Researcher: This site mixes charged side chains with a glycine-rich helix that offers little to grip. How does a binder hold such a surface? The target is an OST-HTH/LOTUS domain-containing protein from Pseudomonadota, possibly just one domain of it.

Target: MAIANLPDLREILTLAIEEKARDHGWAALGGVGAYISKNHASFDARNYGFTKLGPLVRAQNTIVIKEIPDGEITHIHVRLSNA

Starting 94-residue minibinder: MSKEVKKLKKKLKKLIKIYKADGFEGNNPLKVAEKYGPEMKELSKEMLKLAKKIKKSGKMSGEDKKVIKHSKSLIRYLKDILPDQFEDIDEDLN

Co-folded model of the target and the binder:
């Protein structure tokens, strides 16, 4: 029963993105993850059916993702949808 | 490629590997920060020192400039997501 007794994923993500957002509502995914780990110590994307936070966030229709290439890495940023 | 640029490139590769392997985009970025934070900070300090030394030499190829740019960009990104771990990193990241 992975979903029935879990904290509300949408509330967790919304608060984390809002708290870590910089200009125009964009937050670094790593900062969102760090915030969640700090404030929801038992949080684990696997409890929601995902192996990692990245795929979990990508699956949320309420979250927009921006990937910013930077040499050999790509920085992932997330924003709440305004739709 | 100068000895300093080779060193910087090697350290950048190592920092990227730490960032990607357990990923701040993974399940437990604070656990990654607890485990690898001191190493990431030390790497970042060494990389900024090397970048300054390379700039002072006055001999930079276009590729050398890109390595410095990517190094500073990654350090800036890490400081943004983990300010407590990186609070004593030089603010001269431009």
């Amino acid at each position: 029963m992975a979903i029935a007794n879990l904290p509300d994923l949408r509330e967790i993500l919304t608060l984390a993105i809002e708290e870590k957002a910089r200009d125009h509502g964009w937050a670094a995914l790593g900062g969102v993850g760090a915030y969640i780990s700090k404030n929801h110590a038992s949080f684990d994307a696997r409890n929601y059916g995902f192996t990692k936070l990245g795929p979990l966030v990508r699956a949320q229709n309420t979250i927009v993702i921006k990937e910013i290439p930077d040499g050999e890495i790509t920085h992932i940023h997330v924003r709440l949808s305004n739709a | 490629m100068s000895k300093e640029v080779k060193k910087l490139k090697k350290k950048l590769k190592k920092l990227i590997k730490i960032y990607k392997a357990d990923g701040f985009e993974g399940n437990n970025p604070l656990k990654v920060a607890e485990k690898y934070g001191p190493e990431m900070k030390e790497l970042s300090k060494e990389m900024l020192k090397l970048a300054k030394k390379i700039k002072k030499s006055g001999k930079m190829s276009g590729e050398d400039k890109k390595v410095i740019k990517h190094s500073k960009s990654l350090i800036r990104y890490l400081k943004d997501i983990l300010p407590d771990q990186f609070e004593d990193i030089d603010e001269d990241l431009n």

Modeller: All structures and binding effects here are predictions, not measurements. Each round is compared with the parent sequence, the best design so far. Residues belong to the binder unless I assign them to the target.

Researcher: With G26D/D80Y, would binding suffer?

Modeller: No, it is predicted to hold about steady. Loop residue D26 adds a backbone hydrogen bond with target L53. On helix 3, Y80 trades a salt bridge to target R22 for packing and hydrogen bonds at target K20 and A28. Contacts lost elsewhere may offset these gains. The parent sequence stays.

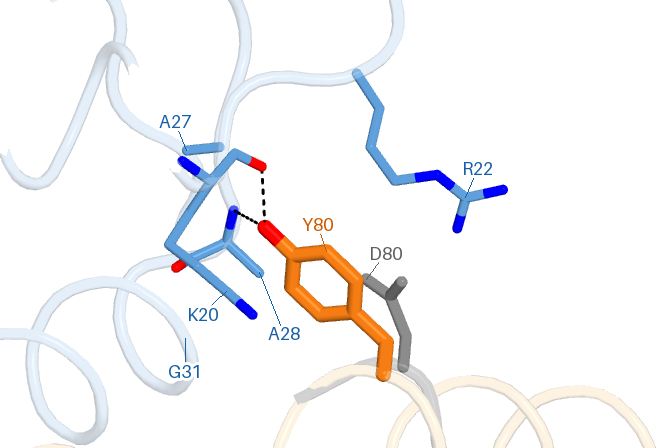
D80Y beside target K20, R22 and A28, with the old side chain gray, the new one orange and target residues blue. Here and below, any dashes link polar atoms that lie close in one sampled model; the text counts only contacts that most of the models share.

Researcher: Does K13E/N28S/S73I/D80P loosen the hold?

Modeller: Yes, the predicted hold weakens, and no reliable bound arrangement emerges. The swaps remove the S73 hydroxyl that bonds to target D70 and the charge that pairs with target R22. Proline could also distort helix 3.

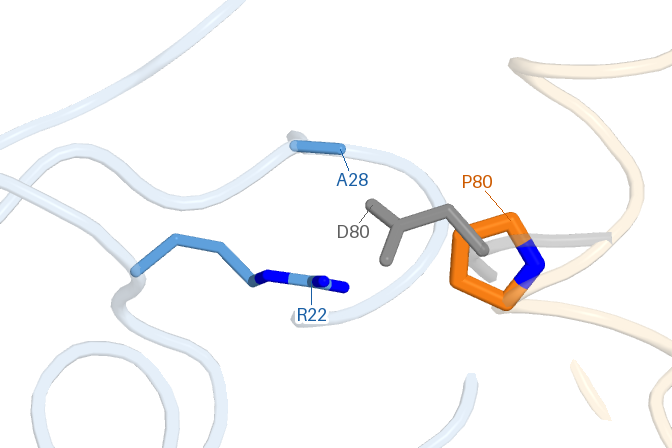
D80P overlaid on the earlier design's pose, near target R22 and A28.

Researcher: Is G26D/N28D/I68V/D80E a gain or a loss?

Modeller: Neither, as modelled, so nothing carries forward. D26 again bonds to target L53, D28 bonds to target S37, and V68 makes no lasting contact. E80 keeps its charge but loses the bridge to target R22, suggesting that side-chain length matters there.

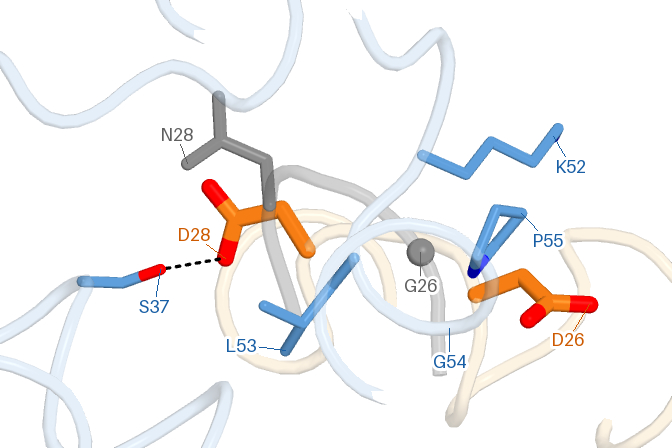
G26D/N28D near target S37, K52 and L53.

Researcher: Does G26D/Y77Q/D80Y/D84E lose or gain affinity?

Modeller: It gains predicted affinity and becomes the parent sequence. Loop residue E84 reaches target K38, forming a salt bridge that the shorter aspartate lacks. Q77 keeps target H75 but releases target A28, while Y80 lies against target K20, R22, A28 and G31. Since G26D/D80Y alone is neutral, Y77Q, D84E or both probably tip the balance.

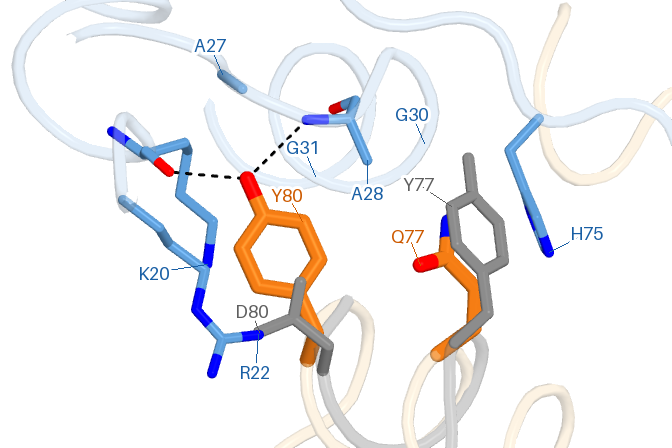
D80Y/Y77Q with target K20, R22, A28 and H75.

Researcher: Would H70Y/Y80D outcompete the parent sequence?

Modeller: No, it is expected to lose. On helix 3, Y70 touches target D70 but lacks histidine's hydrogen bond to it. D80 recovers the bridge to target R22 while surrendering the ring's broad packing. Either loss could be responsible.

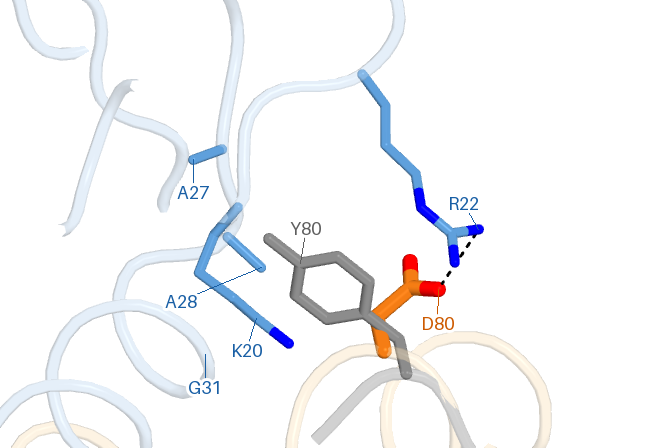
Y80D beside target K20, R22 and A28.

Researcher: Would binding suffer with N28L/E84R?

Modeller: Yes, severely in the prediction, which leaves the binder's placement uncertain. Leucine cannot reproduce the N28 side chain's hydrogen bonding to target S37. Arginine puts a positive charge where E84 pairs with target K38, so repulsion is plausible.

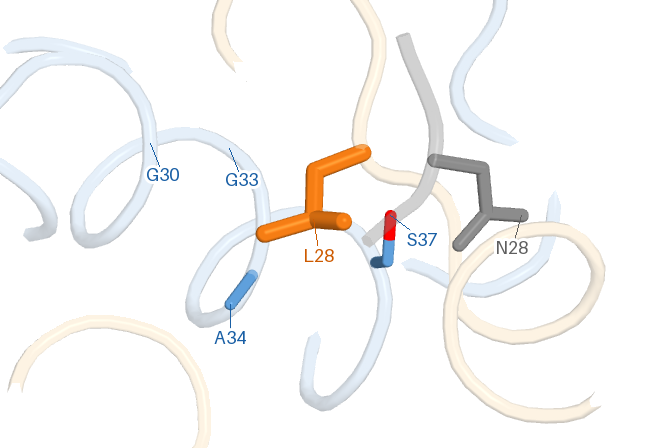
N28L near target G33, A34 and S37.

Researcher: Does N27D/L30V weaken the grip?

Modeller: No, the modelled grip becomes far firmer, and both swaps carry forward. Where N27 only grazes target S37, D27 rests against target K52 and bonds to the backbone of target L53. On helix 2, the smaller V30 meets target A34 and S37, whereas leucine meets target S37 and K38. D22 also gains a salt bridge to target K52. An acidic loop seems to suit that lysine, though neither swap is isolated.

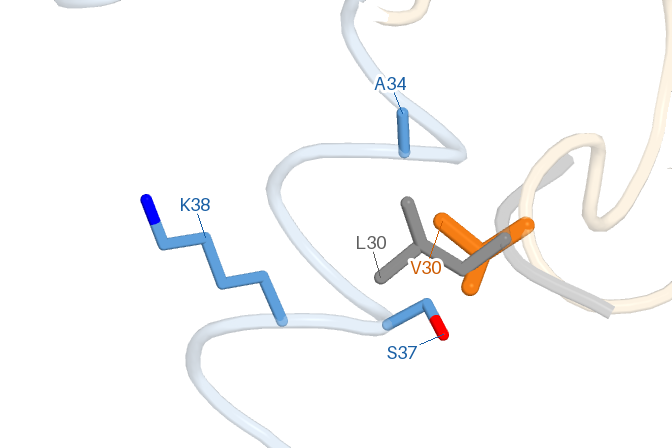
L30V with target A34, S37 and K38.

Researcher: Would P29S/S73A be a gain or a loss?

Modeller: A large predicted loss, with no dependable complex. On helix 2, P29 fits against target G30, G33 and A34, a patch that probably favors its compact nonpolar ring over serine. Alanine also removes the hydroxyl that bonds to target D70.

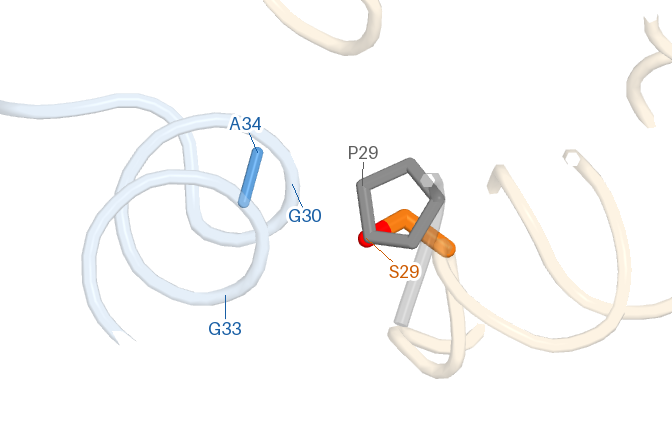
P29S beside target G30, G33 and A34.

Researcher: Does affinity rise or fall with K20N/P29L/H70S/S73K?

Modeller: Computed affinity falls sharply, and the new contacts are uncertain. The swaps disturb the proline patch, K20's bond to the backbone of target E72, H70's contact with target G71, and S73's bond to target D70. Their effects cannot be separated.

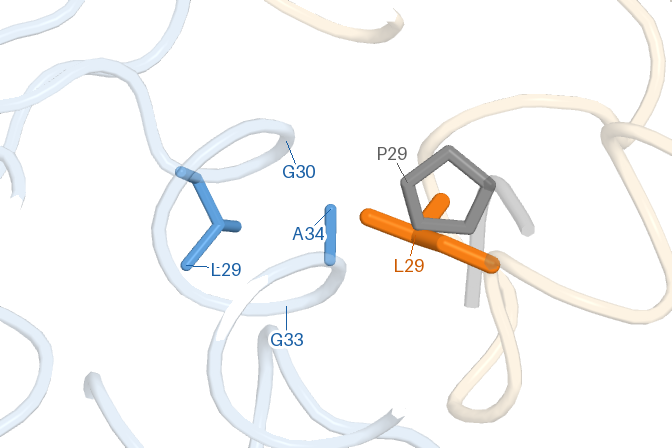
P29L beside target L29, G30, G33 and A34.

Researcher: Would G62K/Q85L beat the parent sequence for the target?

Modeller: Plausibly yes: predicted binding improves, and both swaps are kept. Neither position 62 on helix 3 nor loop position 85 steadily touches the target, before or after. I16 even loses contact with target E72, and L74 eases off target I73. The contacts do not explain this gain.

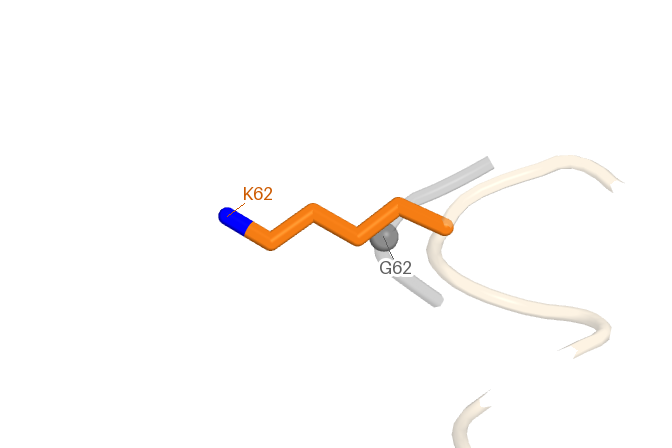
G62K, with no target residue close enough to draw.

Researcher: Would F24N/D26Y/D27A/I81T hurt binding?

Modeller: Yes, predicted binding suffers greatly, without a settled orientation. Both D26 and D27 lose their charge beside target K52, which D26 now salt-bridges in the parent sequence. Polar side chains also replace I81, which rests on target G30, and F24, which brushes it.

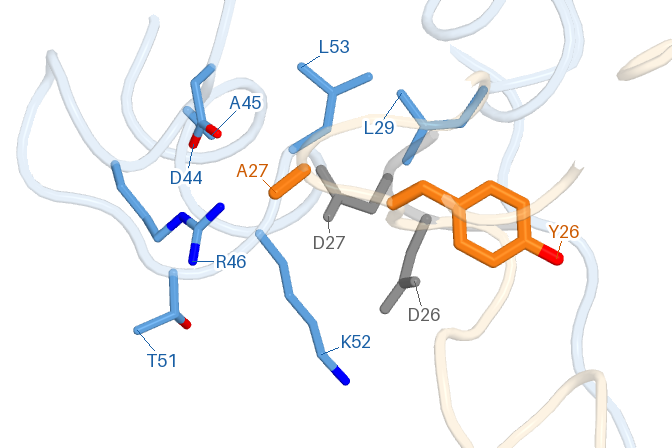
D27A/D26Y near target T51, K52 and L53.

Researcher: Does D26Y/E84Q reduce the hold?

Modeller: Yes, the computed hold is far weaker, and the docking is unclear. Each swap removes an acid from a salt bridge: D26 with target K52, and E84 with target K38. Glutamine preserves glutamate's size, so at that position the likely cost is charge.

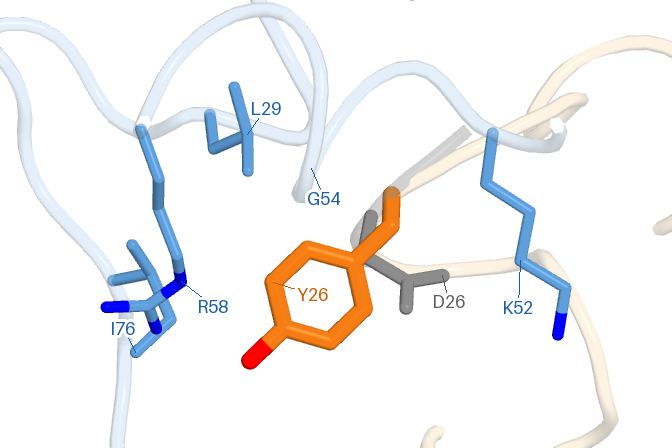
D26Y near target L29, K52 and G54.

Researcher: Is I16L/D26T a gain or a loss?

Modeller: A large modelled loss, with no trustworthy placement. Threonine is much smaller than tyrosine but equally unable to salt-bridge target K52, hinting that charge matters at position 26. However, leucine may also alter how helix 1 fits against target I73.

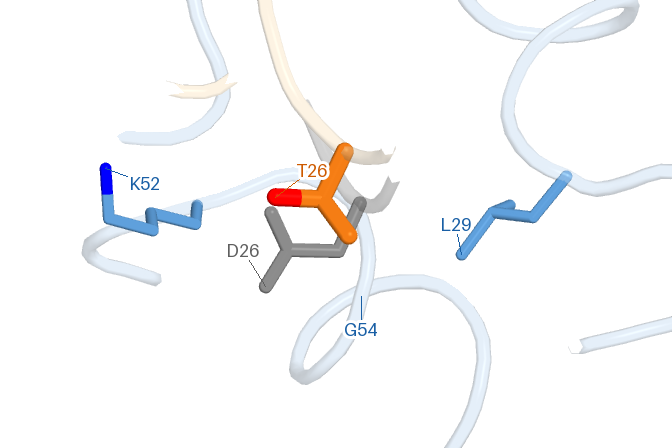
D26T near target L29, K52 and G54.

Researcher: Does E25Q/N28M/Y80P/E84Q lose or gain affinity?

Modeller: It loses much of its predicted affinity. Q25 bonds to target T74 instead of target G30, and M28 exchanges a hydrogen bond to target S37 for packing that includes target I36 and F43. P80 retains only a backbone bond to target K20, while Q84 lets go of target K38. The added hydrophobic contact apparently cannot compensate.

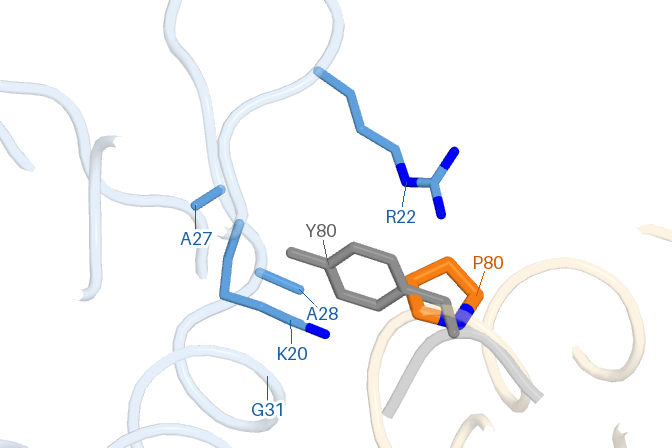
Y80P with target K20, R22 and A28.

Researcher: Would I81K/E84K outcompete the parent sequence?

Modeller: No, it is expected to lose badly, and its bound geometry is unresolved. One lysine replaces a nonpolar contact with target G30, and the other reverses the charge facing target K38. Burying a charge and bringing like charges together could both be costly.

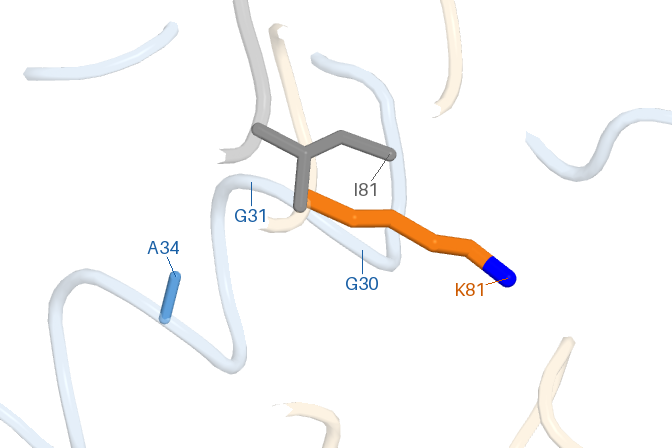
I81K near target G30, G31 and A34.

Researcher: With F24S/L74Q, would binding suffer?

Modeller: Yes, modelled binding drops steeply, with no convincing arrangement. F24 only skims target G30, as L74 does target I73, so direct contacts explain little. These hydrophobic residues may instead support the binder's own fold.

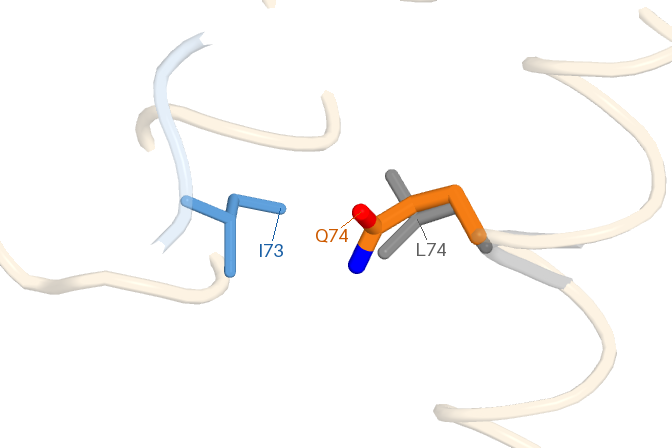
L74Q overlaid on the earlier design's pose, beside target I73.

Researcher: Does E25T/D27I loosen the grip?

Modeller: Yes, the predicted grip is much weaker, with no clear binding position. E25 bonds to target G30 through its backbone, which threonine could do in principle, but two beta-branched residues may reshape the loop. Isoleucine also lacks the carboxylate that D27 presents to target K52 and L53.

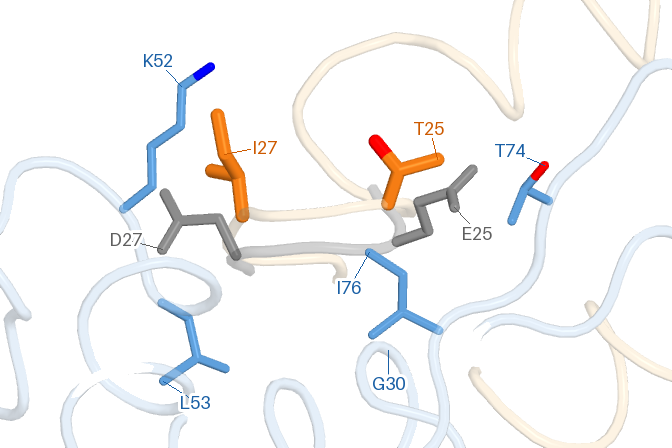
E25T/D27I near target G30, K52 and L53.

Researcher: Which design is best overall?

Modeller: The one from the G62K/Q85L round, predicted to bind far better than the start. It carries G26D/N27D/L30V/G62K/Y77Q/D80Y/D84E/Q85L.

Final sequence: MSKEVKKLKKKLKKLIKIYKADGFEDDNPVKVAEKYGPEMKELSKEMLKLAKKIKKSGKMSKEDKKVIKHSKSLIRQLKYILPELFEDIDEDLN

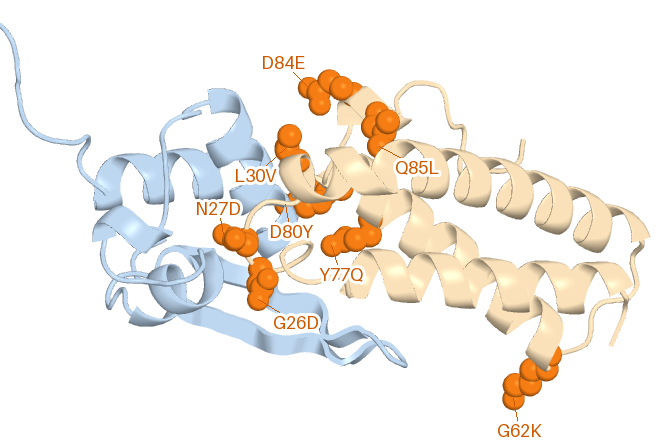
The final complex, with the target pale blue, the binder pale orange and side chains that differ from the start as orange spheres.

Researcher: What does this target want from a binder?

Modeller: The predictions favor an acidic loop, with D22, D26 and D27 around target K52 and hydrogen bonds to the target backbone at G30, L53 and G54. They also favor glutamate at 84 to reach target K38, and a hydrogen-bonding residue at 28 for target S37.

Nonpolar P29, V30 and I81 cover the target's glycine-rich helix, while I16 and Y19 meet target I73. Y80 supplies both ring packing and hydrogen bonds around target K20 and A28, and polar Q77 bonds to target R22.

The predictions disfavor neutralizing or reversing those acids, placing proline at 80, replacing P29, or making positions 24, 74 and 81 polar. Because the swaps come in groups, each single-position preference remains an inference.